# A nanobody against a Roseateles PIN domain

A phenylalanine in a loop, next to a proline, marks the binding site on this PIN domain-containing protein from Roseateles. Around it lie small nonpolar side chains, several lysines and arginines, and two aspartates. The binder is a nanobody (VHH) of 113 residues. Every verdict on binding here comes from scoring predicted structures, so neither structures nor outcomes are measured.

Target sequence: MSGRPRVAFDTAIVLRALIFNNAESKRMRAAWQTGQCQALIGSGTARALMKSLAFPAFKLDEAQQLELLADFLPYAEVVDDKADVGLGKSASPVAALAIACAASLDYLVSDCPKLRGDLARRVKSSKRVGIGCLGSEEFLSRL

Starting nanobody: QVQLVESGGGLVQPGRSLRLSCAASGYIFADDIMAWYRQAPGKQRELVASILNDSFSNYADSVKGRFTISRDNGKNTVYLQMNSLKPEDTAVYYCNVNDNEYWGQGTQVTVSS

The predicted pose of the binder on its target:
């Protein structure tokens, strides 16, 4: 019997789970809302989520953006993701978070192949091991 | 200040394809949403497609299944592959980053027999 996994979620995973109301989105929200995992968040990933929710094409007013944020942020543990500030502007926020807290992180969850490849490269260069990267389907299957 | 340069437009017959490119200069973050808009004569500018990353993109209903948005963060570039073009797709196409206030000149796409 293992403790609940500590998870860094790609911004696209969180955004999809908050904006849509299909079965997969509901299961993903339940994963962090019912304690099946411990979501982690840092300054970079919080900024990315907030910018994405504010994108005008989603047609969310400020109250709606805050309501959606309330479905995620209260369940996330805030961690310091600034340990590797020299990664450059093209670095994915969630990959930077995963590297910064690798010792206490079980999984990074993303469906983006480019992001998963970026994580693998950064893990190798940082000499860290044990960071798993899962797609959303595989992550949900393990809960 | 992001500067945007669109290219790849032209005059094509219905059913043909075009690939638009947008080179952005300045700072582009991996978490910035990049998008393509279009504006036909006498119409308001409308969103065509947007992309956060390869696993999260959105399309206007009128272009779903025909257009594909993609981005290359290493080149600060966003692309729009436009297949099965229709006369209704005739417009000036613009790219944008995070819906900022600066717009480029756009690139003209004309679909006509």
């Amino acid at each position: 019997m293992s403790g609940r996994p500590r998870v860094a979620f790609d911004t696209a995973i969180v955004l999809r789970a908050l904006i849509f109301n299909n079965a997969e989105s509901k299961r993903m929200r339940a994963a962090w809302q019912t304690g099946q995992c411990q979501a982690l968040i840092g300054s970079g990933t919080a900024r990315a989520l907030m910018k994405s929710l504010a994108f005008p094409a989603f047609k969310l007013d400020e109250a709606q953006q805050l309501e959606l944020l309330a479905d995620f942020l209260p369940y996330a543990e805030v961690v310091d993701d600034k340990a590797d500030v020299g990664l450059g502007k093209s670095a994915s926020p969630v990959a930077a978070l995963a590297i910064a807290c690798a010792a206490s992180l079980d999984y990074l969850v993303s469906d983006c192949p480019k992001l998963r490849g970026d994580l693998a490269r950064r893990v190798k260069s940082s000499k860290r091991v044990g960071i798993g990267c899962l797609g959303s389907e595989e992550f949900l299957s393990r809960l | 200040q992001v500067q945007l340069v669109e290219s790849g437009g032209g005059l094509v017959q219905p059913g043909r394809s075009l690939r638009l490119s947008c080179a952005a200069s300045g700072y582009i973050f991996a978490d910035d949403i990049m998008a393509w808009y279009r504006q036909a004569p006498g119409k308001q500018r409308e969103l065509v497609a947007s992309i956060l990353n390869d696993s999260f993109s959105n399309y206007a209903d009128s272009v779903k299944g025909r257009f594909t948005i993609s981005r290359d963060n290493g080149k600060n570039t966003v692309y729009l592959q436009m297949n099965s073009l229709k006369p209704e797709d005739t417009a000036v196409y613009y790219c944008n980053v995070n819906d900022n206030e600066y717009w480029g000149q756009g690139t003209q796409v004309t679909v006509s027999s």

Numbering runs sequentially along each chain and follows no antibody scheme. All substitutions are in the nanobody, and each mutant is compared with the parent, the best design up to that point.

## CDR2 and the edges of the site

D54->Y is predicted to be severely damaging. In the parent, this CDR2 aspartate lies against the target's K114 and forms a salt bridge with it. Tyrosine removes the charge and adds a large ring, and the mutant has no reliable binding pose. Either the bulk or the lost charge could be responsible.

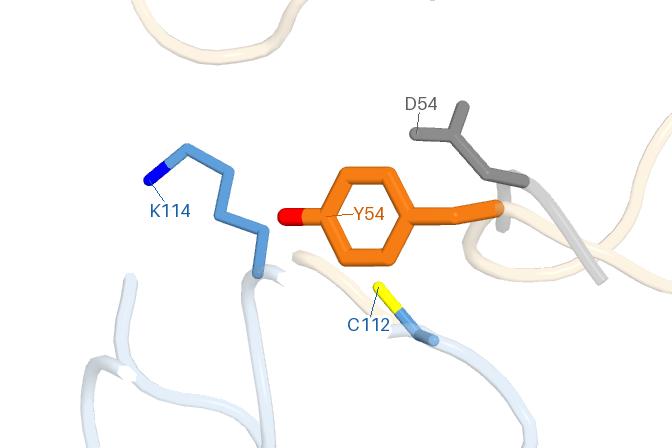
D54->Y near target C112 and K114, with the old side chain gray, the new one orange and target residues blue. Each close-up shows one of several predicted models, with close polar atoms joined by dashes; only those that persist from model to model count as bonds in the text.

F29->I + D54->P gives a far poorer predicted binder. F29 in CDR1 rests on the target's R47, and isoleucine offers no flat face to that arginine. Proline removes the charge at position 54 and restricts the backbone. No convincing complex emerges, and the two effects cannot be separated.

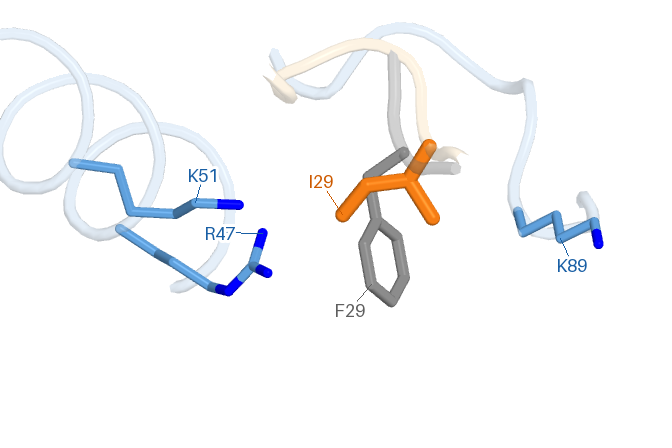
F29->I, laid onto the parent's pose, with target R47, K51 and K89.

With F56->Y, the predicted effect is strongly negative. The nanobody's F56 sits among target A12, L15, R16 and F58, a largely nonpolar setting. Adding just one hydroxyl leaves the pose uncertain, which suggests that the ring's tip has no room or no partner for a polar group.

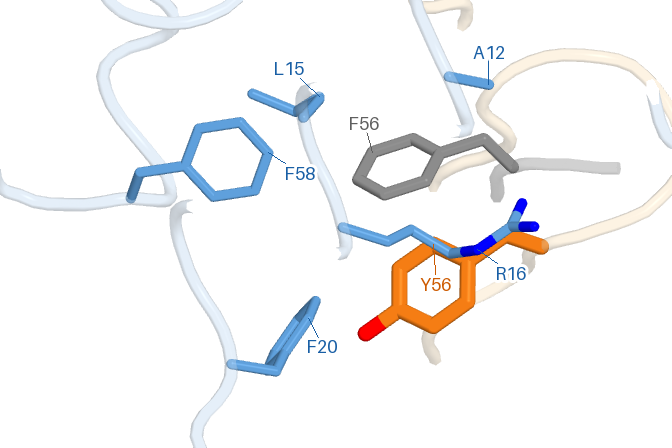
F56->Y among target A12, L15, R16, F20 and F58.

## Around the target's K51, P56 and F58

N58->I + N98->D is superior by the score and becomes the parent. The two asparagines only graze the target's F58 and K51, respectively. Now I58 in CDR2 packs against that phenylalanine, while D98 in CDR3 settles against the lysine. The nanobody's I33 also reaches target F58, and its L47 meets target A57. Both substitutions make chemical sense, placing hydrocarbon beside a ring and an acid beside a base, but neither is tested alone.

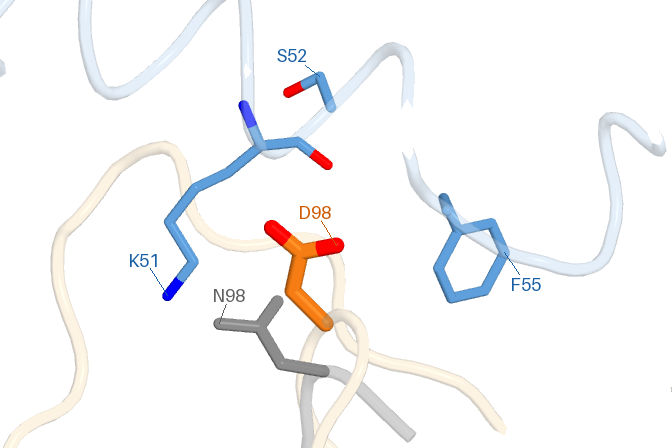
N98->D with target K51, S52 and F55.

D99->N + N100->D is predicted to boost binding, and the pair is carried forward. It moves a negative charge one step along CDR3. Where D99 brushes the target's F55 and P56 in the parent, N99 rests firmly on P56. Position 100 gains a light touch on the same proline, although the nanobody's L47 loses target A57. A neutral amide may suit this nonpolar patch better than a carboxylate.

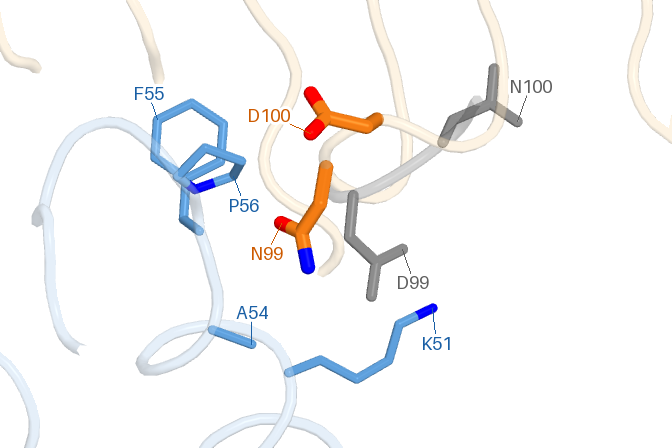
D99->N + N100->D beside target K51, A54, F55 and P56.

## CDR1 and its CDR2 neighbors

I33->M + S55->F is much inferior by the score. I33 fits against target S52, F55 and F58. The nanobody's S55 lies on target D111 and C112, with a backbone hydrogen bond to R16. The mutant cannot be placed with confidence. A phenyl ring may crowd the serine's space, or flexible methionine may fit less snugly than isoleucine.

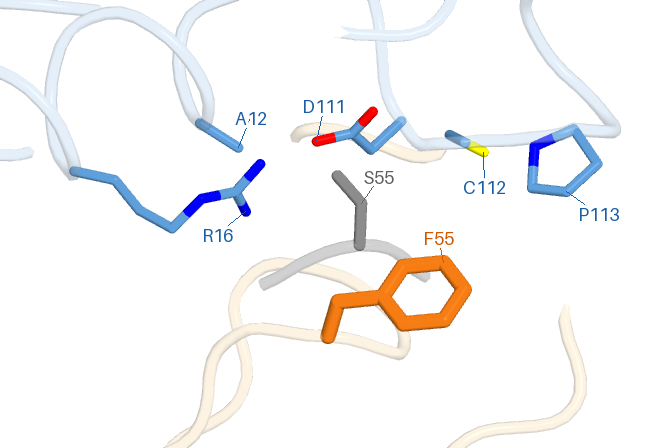
S55->F near target A12, R16, D111, C112 and P113.

D31->S is predicted to diminish binding sharply. In the current parent, D31 hydrogen-bonds to target T11 and touches A48 and P93, despite lying close to the like charge of target D10. Serine removes that repulsion but keeps only the P93 contact. Elsewhere, the nanobody's F29 and D32 lose target R47, and its A35 loses target F55. Serine is probably too short to hold the loop in place.

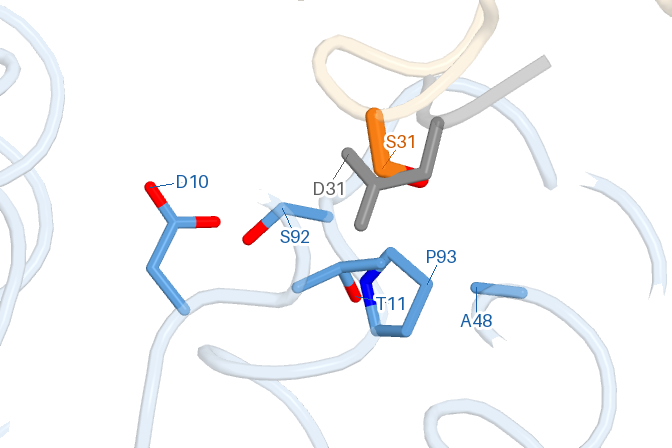
D31->S with target D10, T11, A48, S92 and P93.

The predicted effect of D31->T + I33->T is also heavily negative, and no dependable pose remains. Threonine lacks the reach that aspartate uses to bond with target T11. At position 33, it puts a smaller, more polar side chain against the target's F55 and F58. Either change could account for the loss.

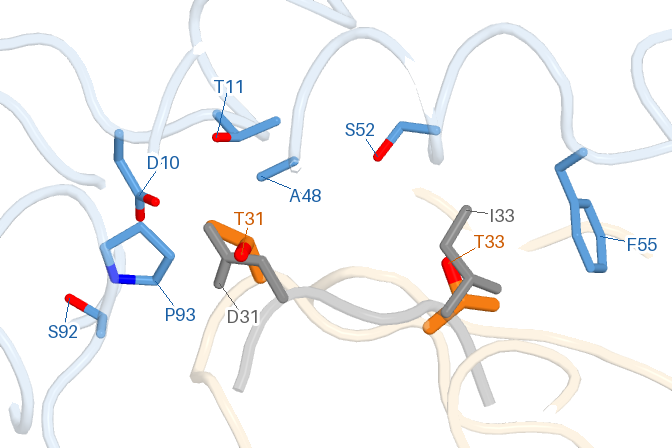
D31->T + I33->T with target D10, T11, S52, F55 and P93.

L52->V makes a much poorer predicted binder. This CDR2 leucine covers the target's T11 and A12, whereas the valine mutant has no well-defined pose. Valine is also nonpolar, but it is shorter and branches nearer the backbone, so length and shape appear to matter here.

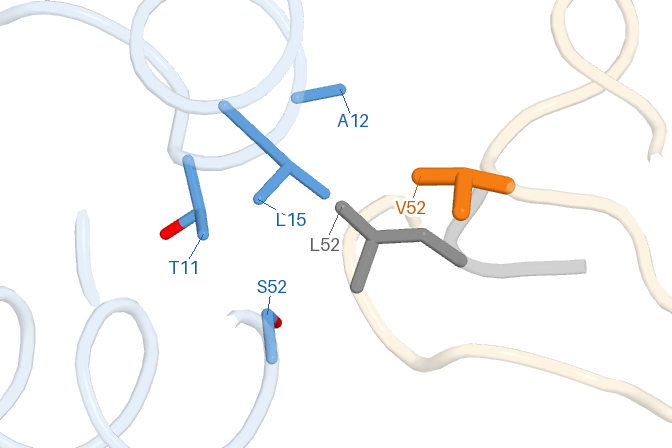
L52->V facing target T11, A12, L15 and S52.

D31->E + D32->A is predicted to be highly damaging. Glutamate retains the hydrogen bond to target T11, the contact with P93 and the closeness to D10, but loses A48. Alanine gives up both salt bridges that D32 makes, to target R47 and K51. A new contact between the nanobody's L47 and target F55 does not compensate. The lost bridges are a plausible cause, although glutamate may contribute.

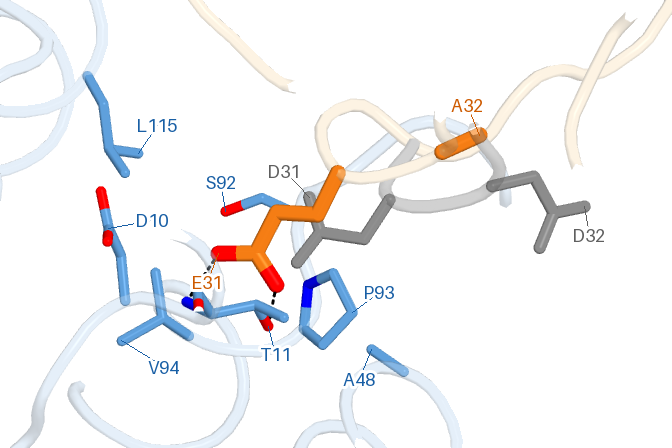
D31->E + D32->A near target D10, T11, A48 and P93.

D31->N + D98->E ranks as far inferior by the score. Asparagine keeps the size of D31 but changes its charge and hydrogen-bonding pattern near target T11. Glutamate lengthens D98, which in this parent forms a salt bridge with target K51. Both substitutions look conservative, yet together they yield no trustworthy complex, and the blame cannot be assigned.

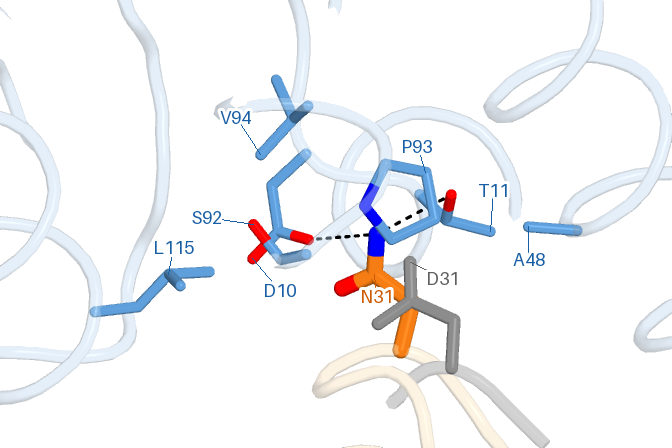
D31->N near target D10, T11, A48, S92 and P93.

M34->I is predicted to be advantageous, and this mutant becomes the parent. Neither side chain makes steady contact with the target, so the effect is presumably indirect, perhaps through the packing beneath CDR1. The nanobody's I28 gains target K89, D32 lies closer against target K51, and N99 hydrogen-bonds to that lysine's backbone. In exchange, F29 and D32 release target R47, and D31 leaves target A48.

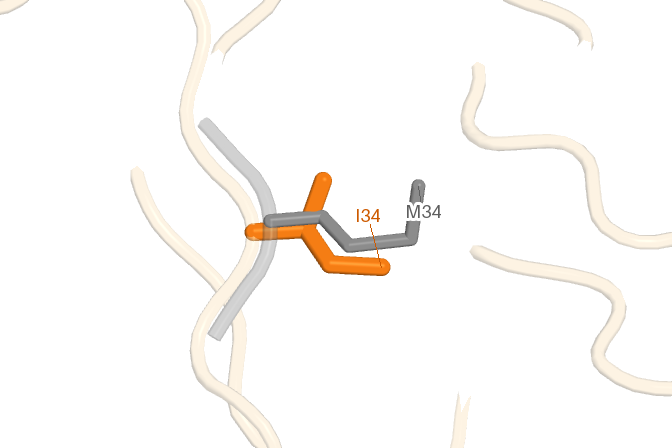
M34->I, with no target residue close enough to be drawn.

## The CDR2 turn and the flanking loops

D54->E + D100->G is predicted to be tolerated, scoring about the same, so the parent is retained. E54 touches target C112 and K114 but lacks the salt bridge, and glycine loses target P56. The nanobody's I28 and S55 also slip from target K89 and C112, respectively. The bridge to K114 thus seems dispensable in this setting, which hints that the earlier tyrosine costs more than one ion pair.

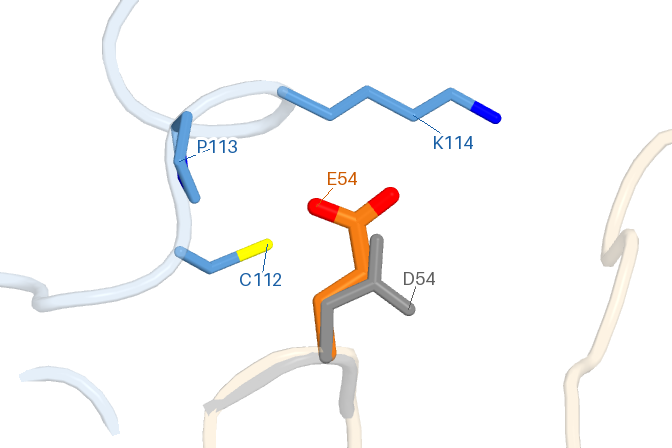
D54->E beside target C112, P113 and K114.

N53->T + F56->P is predicted to diminish binding greatly. N53 hydrogen-bonds to target D10 and touches C112, while F56 now contacts target F20 as well as A12, L15, R16 and F58. Threonine removes the amide, and proline removes the aromatic ring while constraining the loop. With both changes, the binding mode is unresolved.

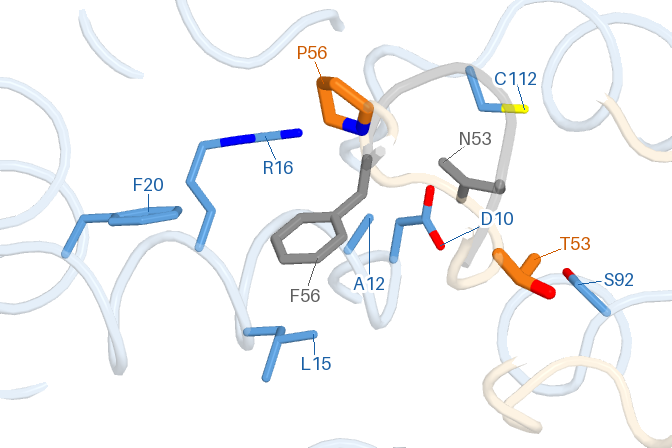
N53->T + F56->P, laid onto the parent's pose, with target D10, A12, L15, R16, F20 and C112.

For A30->G, the predicted effect is strongly negative, and the pose is uncertain. A30 has no steady target contact, so contacts do not explain the result. Glycine may make CDR1 too flexible to present D31, D32 and I33 properly.

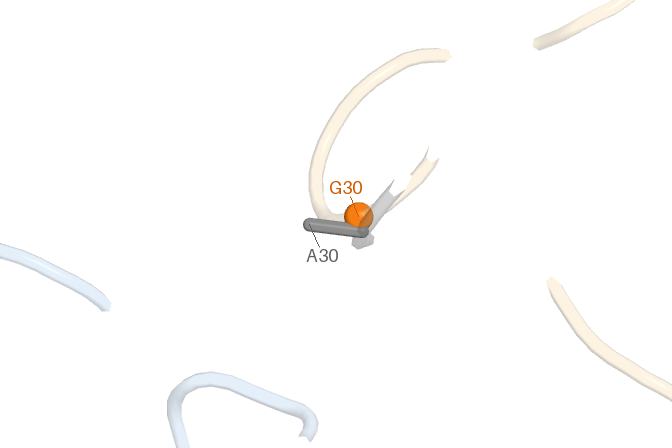
A30->G, laid onto the parent's pose, with no target residue close enough to be drawn.

Y27->W + N53->L produces a far poorer predicted binder. Y27 hydrogen-bonds to target K51, whereas tryptophan lies on K89. L53 cannot bond to target D10 and instead meets T11, A12 and L15. The whole pose shifts: the nanobody's D31 trades its bond to target T11 for a backbone bond to K51, and F29 replaces I28 on target K89. The new contacts apparently do not repay the lost ones.

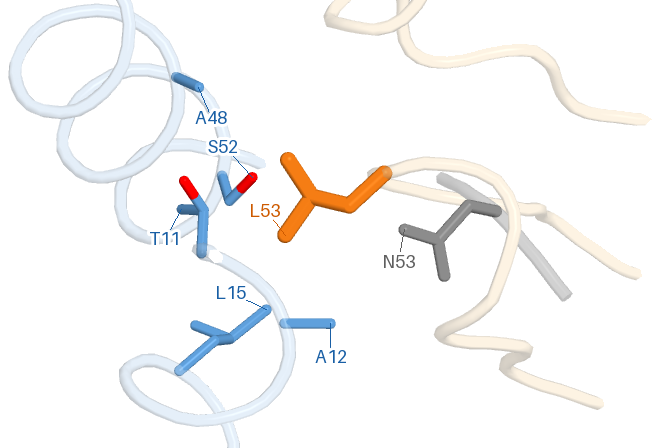
N53->L, with the parent laid onto the new pose, near target T11, A12, L15, A48 and S52.

A35->L + N99->Y is greatly inferior by the score. Both original residues lie against the target's F55, and N99 also touches target P56 and bonds to the backbone of K51. Enlarging both leaves no credible pose. Crowding around the target's phenylalanine is a likely reason, as is the loss of the amide.

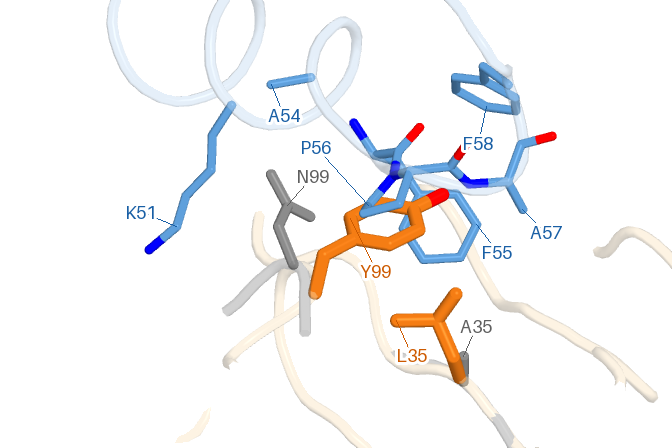
A35->L + N99->Y, laid onto the parent's pose, with target K51, F55, P56 and F58.

N53->I is predicted to be very damaging. Isoleucine leaves target D10 and C112 for T11 and P93, and the pose shifts. As in the leucine mutant, the nanobody's D31 exchanges target T11 for K51. Because this substitution stands alone, it supports the inference that the asparagine's hydrogen bond helps fix the nanobody's orientation.

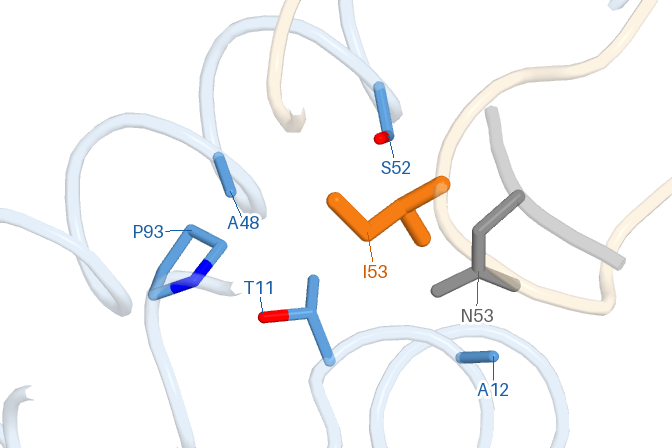
N53->I, with the parent laid onto the new pose, near target T11, A12, A48, S52 and P93.

## What the target wants

The best design carries M34->I + N58->I + N98->D + D99->N + N100->D. It is a far better predicted binder than the starting nanobody, and its interface is modelled with confidence.

Final nanobody: QVQLVESGGGLVQPGRSLRLSCAASGYIFADDIIAWYRQAPGKQRELVASILNDSFSIYADSVKGRFTISRDNGKNTVYLQMNSLKPEDTAVYYCNVDNDEYWGQGTQVTVSS

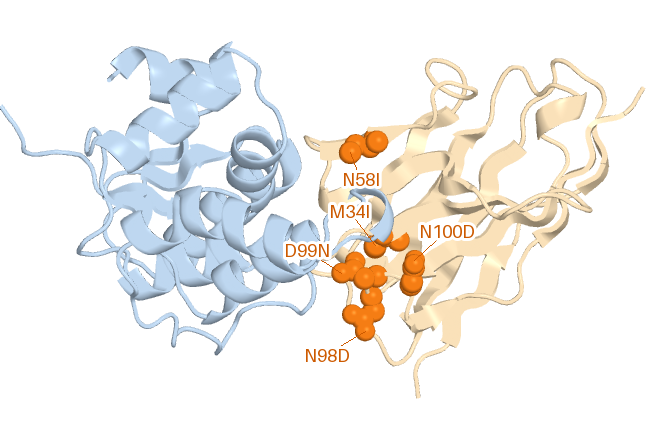
The final complex, with the target pale blue, the nanobody pale orange and the side chains that differ from the start as orange spheres.

The predictions favor closely fitted nonpolar side chains over the target's hydrophobic patches. The nanobody's F56 sits among target A12, L15, R16, F20 and F58, and its L52 covers T11 and A12. Around the target's F55 and F58, the favored design has I33, I58 and a small A35, although these are only varied in pairs.

Polar groups appear to set the orientation. The predictions favor N53 for target D10, D31 for target T11, and the acids D32 and D98 at target K51, with Y27 and neutral N99 also bonding to that lysine. An acid suits position 54 beside target K114. Away from direct contact, alanine at 30 and isoleucine at 34 are preferred.

They argue against a hydroxyl on F56, shorter side chains at 31 and 52, a hydrophobe at 53, tyrosine at 54 and glycine at 30. Paired substitutions also caution against bulk at 35, 55 and 99, and against removing the charge at 32.